# Mutating a minibinder against DivK

The target is the bacterial polar-differentiation response regulator DivK.

Target sequence: MSKTRVLIVEDEPNIVESLSFILQRADFDIDTALDGAEALWRLHRQSYSALILDLMLPGISGFDVLRSIRSDKVLENLPVIVLTAKGQAADRKAAEATGATAFVTKPFSNEDVVERVRKLTGG

Starting binder sequence: QRLSAEERFKRLFRRLKRLAERNPDNASIRFVFNFFRQSASSPDPDFDALVDFLERILRRFERQ

A model of the two together, with the target as the first chain:
Amino acid sequence: MSKTRVLIVEDEPNIVESLSFILQRADFDIDTALDGAEALWRLHRQSYSALILDLMLPGISGFDVLRSIRSDKVLENLPVIVLTAKGQAADRKAAEATGATAFVTKPFSNEDVVERVRKLTGG
Amino acid sequence: QRLSAEERFKRLFRRLKRLAERNPDNASIRFVFNFFRQSASSPDPDFDALVDFLERILRRFERQ
């Protein structure tokens, strides 16, 4: 029917465009949200097979987005890949406790990102 | 004198490399440098698409 759809939640345009570039070429459909409120709005309007989430968002934090997802019966099993900065061990532990599925440290391996998304979306 | 897409990419990438060297603490520039370095090293790079993308990125940094 259609390509697997992934939502990217990230406010830095270079990161968003880079992720879109590699994932679209890996045959995924990509939507983007620049903040947590837009992310939640999109998640309630359509289905996604996975979410890539930067915790460091303006407004509603990435932790609040993740917590909202895990408390929603429709979204609770959505795979969530958290983007972290190097040296953010405390944020990683907190995201694990909140229900993150996987982690990618920035700057990332392009191939690693594609492989993680592929595995989590049912390759 | 017509440059291949790969040669055009290499010229743009040298500009990006110099930008990164001049701005060693800029996380955005370091991210972009690492991204294009990896993209060019993949088994079958789409250099035409990479040139278009890298030109946009460099223009963005020049507009600051």

All structures and outcomes here are computed rather than measured, with each design scored at its predicted interface.

## What do Ser41 to Glu and Phe53 to Leu do for the binder?

Predicted binding is about the same, so the starting design stays. Position 41 makes no steady contact either way. Leu53 loses DivK's Ser18 but still meets its Glu17 and Phe21, suggesting that the ring is dispensable.

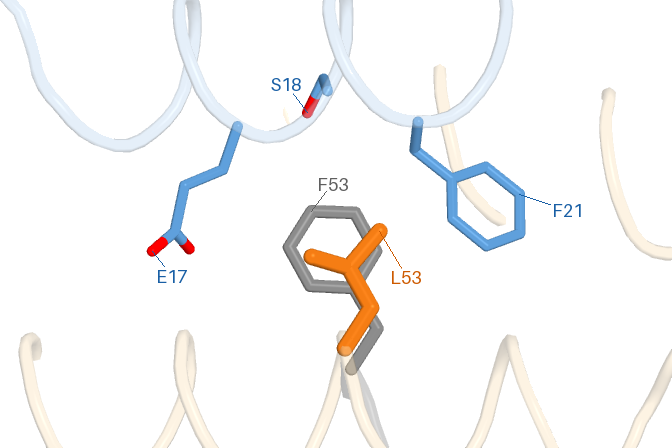
Phe53 to Leu, with the old side chain gray, the new one orange, and target Glu17, Ser18 and Phe21 blue. Only one of the repeated predictions is pictured each time, with dashes for its possible hydrogen bonds; some don't hold up in repeat predictions, and the text doesn't count them.

## Do Asn34 to Lys, Phe35 to Trp and Arg56 to Ile help?

The calculation strongly disfavors them and finds no reliable binding arrangement. Phe35, on the binder's second helix, had nestled against target Ser18, Phe21, Ile22 and Asn110. Tryptophan may be too bulky there, though its effect is not isolated.

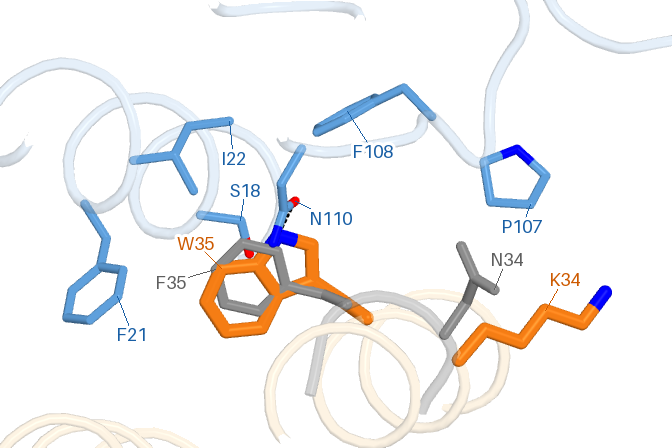
Phe35 to Trp and Asn34 to Lys near target Phe21, Ile22 and Pro107.

## What about Asn34 to Asp, Ser39 to Arg and Ala49 to Ser?

This design is predicted to bind far worse, and its placement is uncertain. The original residues touched DivK's Pro107, Asn110 and Phe21, respectively. Added charge or polarity may suit the two nonpolar rings poorly.

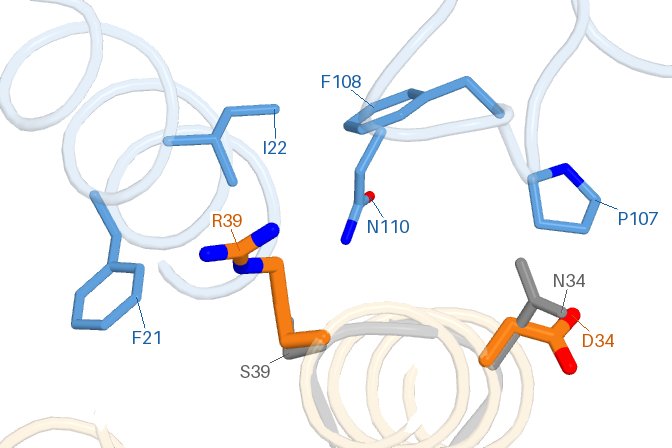
Ser39 to Arg and Asn34 to Asp, overlaid on the earlier pose near target Pro107 and Asn110.

## How do Phe31 to Gln, Asn34 to Ile and Ile57 to Phe fare?

They are expected to enhance affinity greatly, making this the best design so far. Gln31 gives up target Ile15 and Ser18 but stays against Pro107 and Phe108, adding a hydrogen bond to the latter's backbone. Ile34 offers DivK's Pro107 a greasier partner, while Phe57, on the third helix, keeps contact with target Asn14. Any of the three could drive the gain.

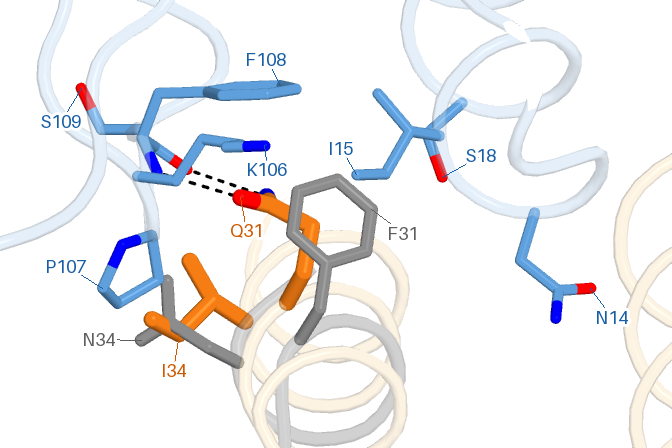
Phe31 to Gln and Asn34 to Ile beside target Pro107 and Phe108.

## What follows from Ser28 to Gly, Gln31 to Tyr and Phe53 to Tyr?

The result is far inferior by the score, with no dependable pose. Glycine lacks the hydroxyl that bonded to target Asn14, and tyrosine may not reproduce Gln31's bond to the DivK backbone.

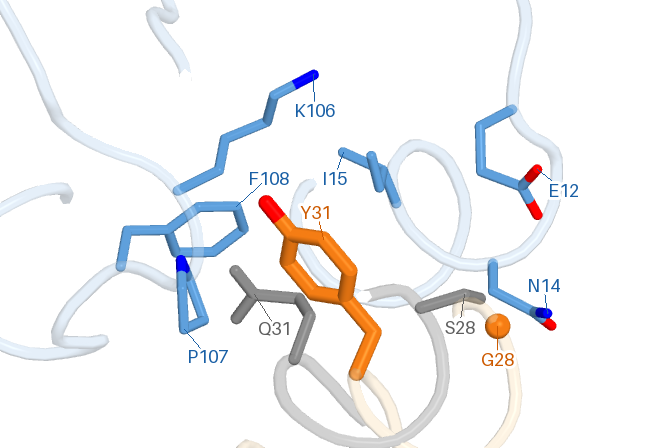
Gln31 to Tyr and Ser28 to Gly near target Asn14 and Phe108.

## Do Ser28 to His, Val32 to Ser and Phe35 to Asn pay off?

They are predicted to diminish binding sharply, leaving the complex uncertain. Val32 had rested on target Asn14, and Phe35 on the patch around target Phe21. Polar replacements plausibly weaken that packing.

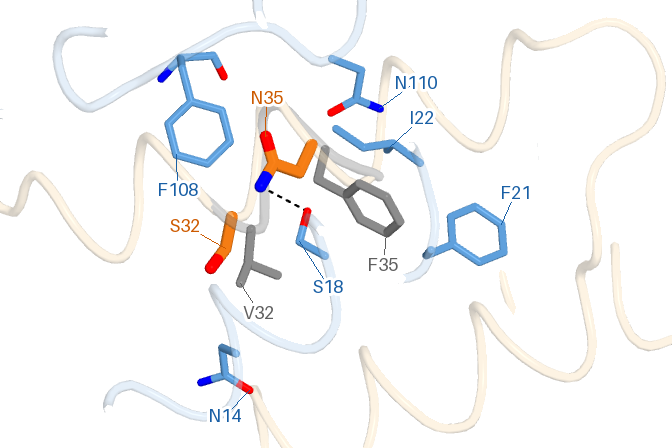
Phe35 to Asn and Val32 to Ser near target Asn14, Phe21 and Ile22.

## What happens with Ile34 to Trp, Phe35 to Val and Pro43 to Asp?

The design is heavily disfavored by the calculation and cannot be placed with confidence. Valine may fall short of DivK's Phe21 and Ile22, and tryptophan may crowd its Pro107. The binder's loop residue Pro43 had only grazed target Arg25.

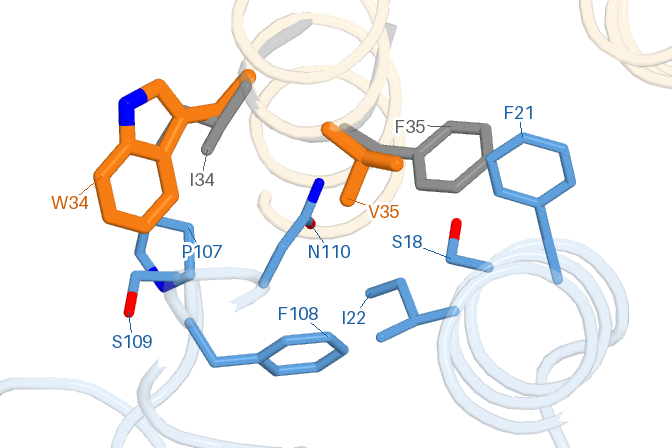
Phe35 to Val and Ile34 to Trp near target Phe21, Ile22 and Pro107.

## How about Ser39 to Leu, Arg56 to His and Arg60 to Lys?

Predicted binding is much worse, with no trustworthy pose. Both arginines had formed salt bridges to target Glu17, which shorter side chains may struggle to match. Leucine also cannot replace Ser39's hydrogen bond to target Asn110.

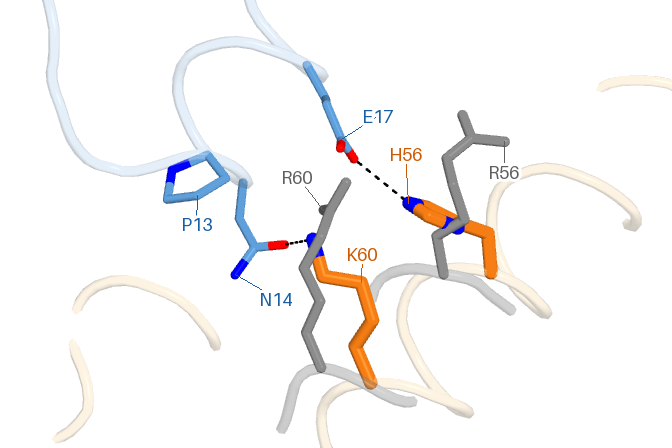
Arg60 to Lys and Arg56 to His beside target Pro13, Asn14 and Glu17.

## Do Gln38 to Thr, Arg56 to Lys and Arg60 to Leu help?

They are expected to reduce affinity greatly, and the arrangement is again unresolved. Leucine cannot supply Arg60's polar bonds to target Asn14 and Glu17, while threonine may not reach the target's Asn110 backbone as Gln38 did.

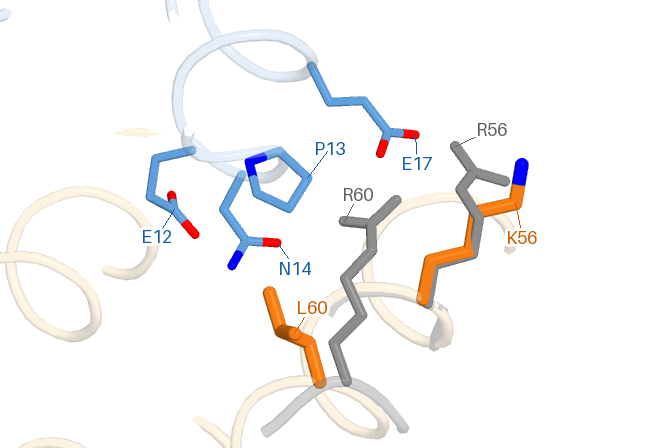
Arg60 to Leu and Arg56 to Lys, overlaid on the earlier pose near target Asn14 and Glu17.

## What comes of Gln31 to Phe, Asp44 to Trp and Asp46 to Tyr?

This design is far inferior by the score and lacks a reliable pose. Restoring Phe31 removes the amide that bonded to target Phe108. The loop also loses two negative charges near target Arg25, which could matter too.

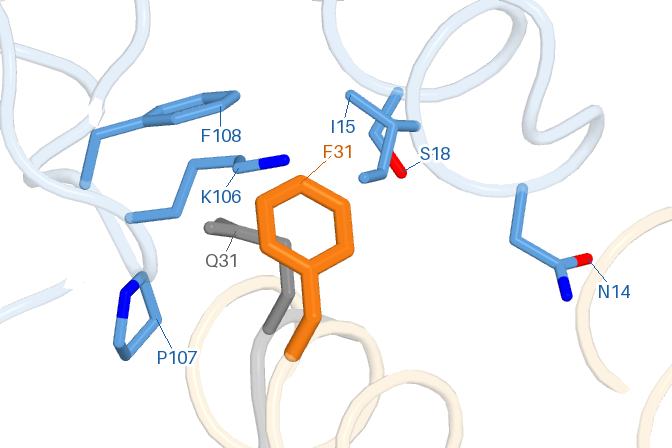
Gln31 to Phe near target Ile15, Pro107 and Phe108.

## What about Arg30 to Ile, Gln38 to Asp and Phe53 to Leu?

The combination is predicted to bind better and is carried forward. Ile30 keeps the contact with target Pro107 using a nonpolar side chain, which may suit that ring. Asp38 lets go of DivK's Ser109 but retains the bond to its Asn110 backbone. Leu53 trades target Glu17 and Ser18 for hydrophobic Phe21. The leucine changed little in an earlier design, and no single mutation can be credited here.

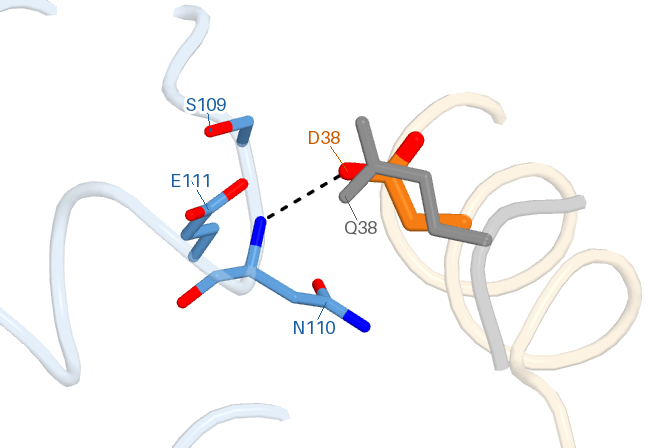
Gln38 to Asp beside target Ser109, Asn110 and Glu111.

## How do Arg56 to Leu, Phe57 to Lys and Arg60 to Tyr fare?

They are predicted to diminish binding greatly. Lys57 bonds to target Asn14 and Glu17, but both arginine salt bridges vanish: Leu56 makes no steady contact, and Tyr60 only brushes DivK's Asn14. One lysine apparently cannot compensate.

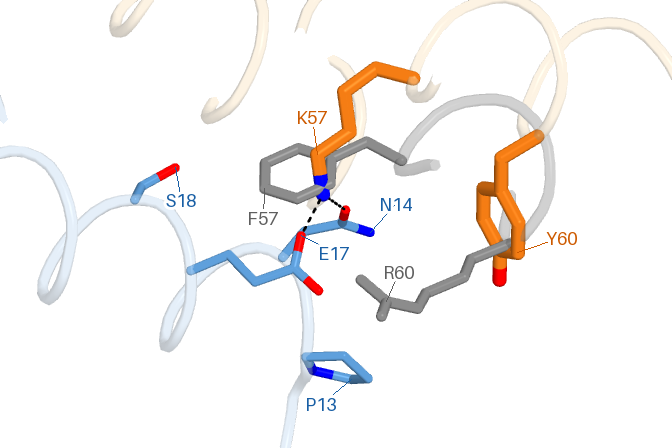
Phe57 to Lys and Arg60 to Tyr near target Asn14 and Glu17.

## Do Phe35 to Ser, Asp46 to Glu and Ala49 to Leu pay off?

The calculation strongly disfavors them. Ser35 loses the packing against target Ser18, Phe21 and Ile22, the binder shifts, and its Asp38 and Ser39 release target Asn110. A new salt bridge from Glu46 to target Arg25 seems too little in return.

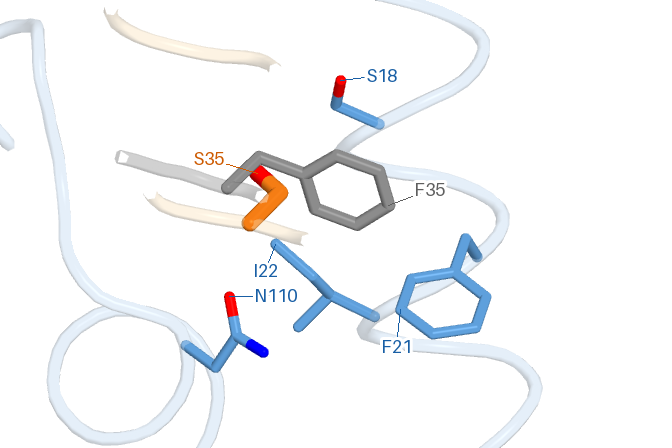
Phe35 to Ser near target Ser18, Phe21, Ile22 and Asn110.

## What follows from Val32 to Met, Ser39 to Tyr and Phe57 to Val?

Expected affinity is essentially unchanged, so the best design so far stands. Met32 additionally reaches target Ile15 and Ser18, and Tyr39 swaps a bond to DivK's Asn110 for contact with its Phe21 and Arg25. Val57 loses target Glu17, so gains and losses may cancel.

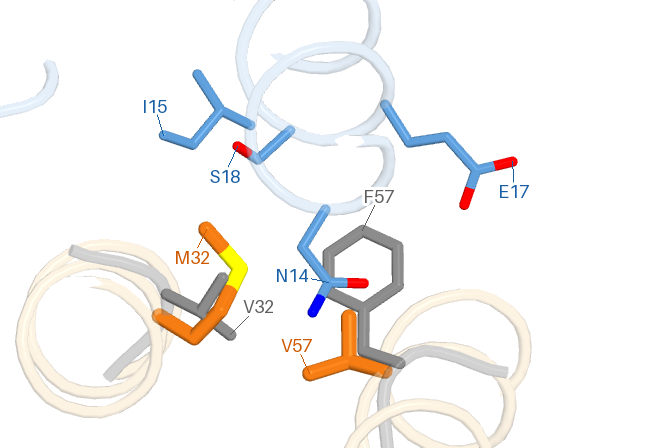
Val32 to Met and Phe57 to Val near target Asn14, Ile15, Glu17 and Ser18.

## Do Ser28 to Thr and Pro45 to Ala help?

The design is about level by the score and is not kept. Threonine touches target Glu12 just as serine did. Ala45 skims target Arg25, and the binder's Asp44 gains a salt bridge there without evident benefit.

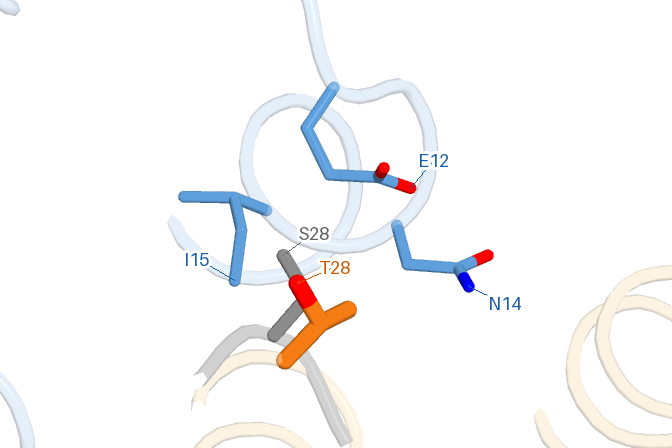
Ser28 to Thr beside target Glu12, Asn14 and Ile15.

## What happens with Ala20 to Leu, Asp38 to Gln and Phe61 to Leu?

The design is predicted to bind far worse. Gln38 keeps the backbone bond but moves its packing from DivK's Asn110 to Ser109, and Gln31 loses target Ile15. Positions 20 and 61 make little or no contact, so these small changes hardly explain the drop.

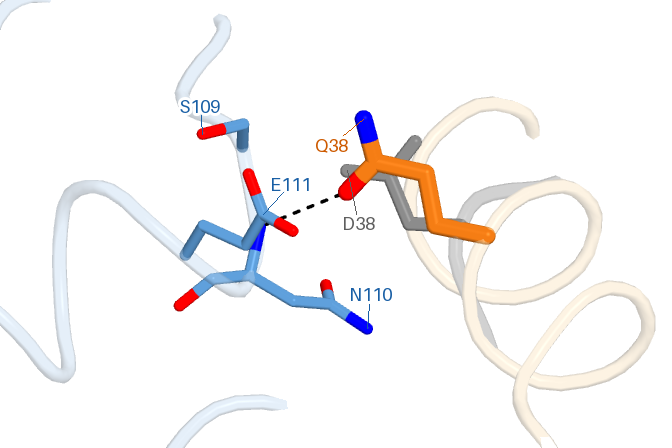
Asp38 to Gln beside target Ser109 and Asn110.

## What comes of Arg15 to Glu and Ala20 to His?

These mutations are predicted to boost binding, and both are kept. They lie on the binder's first helix, with no steady target contact before or after. Leu53 gains contact with target Glu17, but the cause of the improvement is unclear.

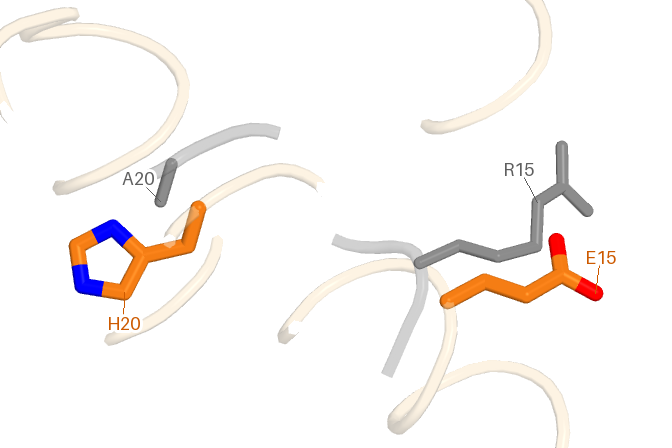
Arg15 to Glu and Ala20 to His, with no target residue close enough to draw.

## How about Asp38 to Gln, Ser39 to Ala and Asp48 to Pro?

They are expected to reduce affinity sharply. Gln38 still bonds to the backbone of target Asn110, but Ala39 loses serine's hydrogen bond to that residue. Pro48 makes no steady contact and may strain the third helix.

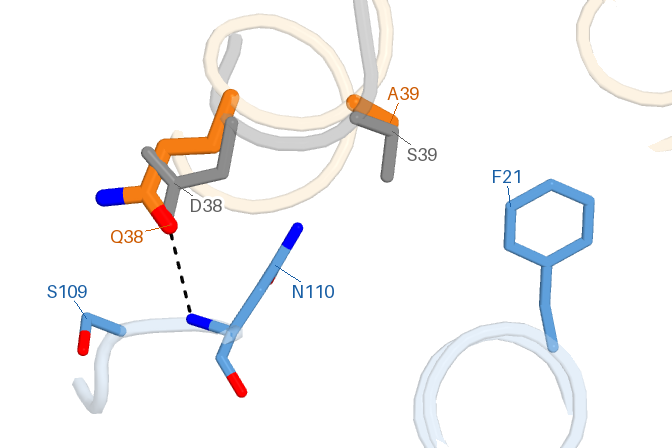
Asp38 to Gln and Ser39 to Ala near target Phe21, Ser109 and Asn110.

## What DivK wants from a binder

The best design overall is: QRLSAEERFKRLFRELKRLHERNPDNASIIQVFIFFRDSASSPDPDFDALVDLLERFLRRFERQ

It carries Glu15, His20, Ile30, Gln31, Ile34, Asp38, Leu53 and Phe57. It is far superior to the start by the score, with a confidently predicted interface.

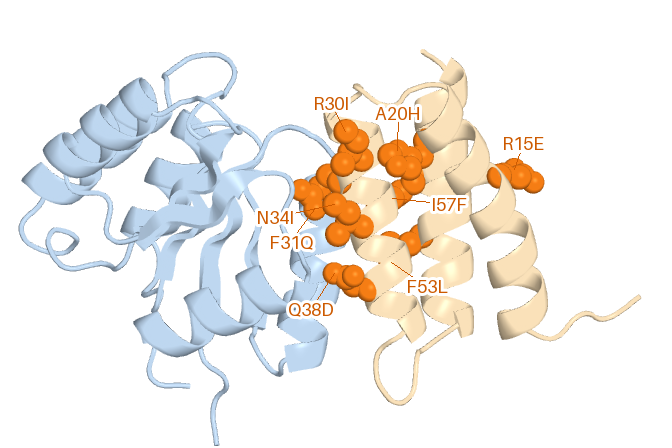
The final complex, with DivK pale blue, the binder pale orange and mutated side chains as orange spheres.

Because mutations came in groups, each position's preference is an inference. On the binder's second helix, the predictions favor Phe35 against DivK's Phe21 and Ile22, nonpolar Ile30 and Ile34 around its Pro107, and Gln31 bonding to its Phe108 backbone. Short, polar Asp38 and Ser39 suit target Asn110.

On the third helix, they favor Arg56 and Arg60 pairing with target Glu17, Leu50 and Leu53 against target Phe21, and Phe57 beside target Asn14. Avoid replacing Phe35, Gln31 or either arginine, or returning Asp38 to glutamine: every design that does so is predicted to bind far worse.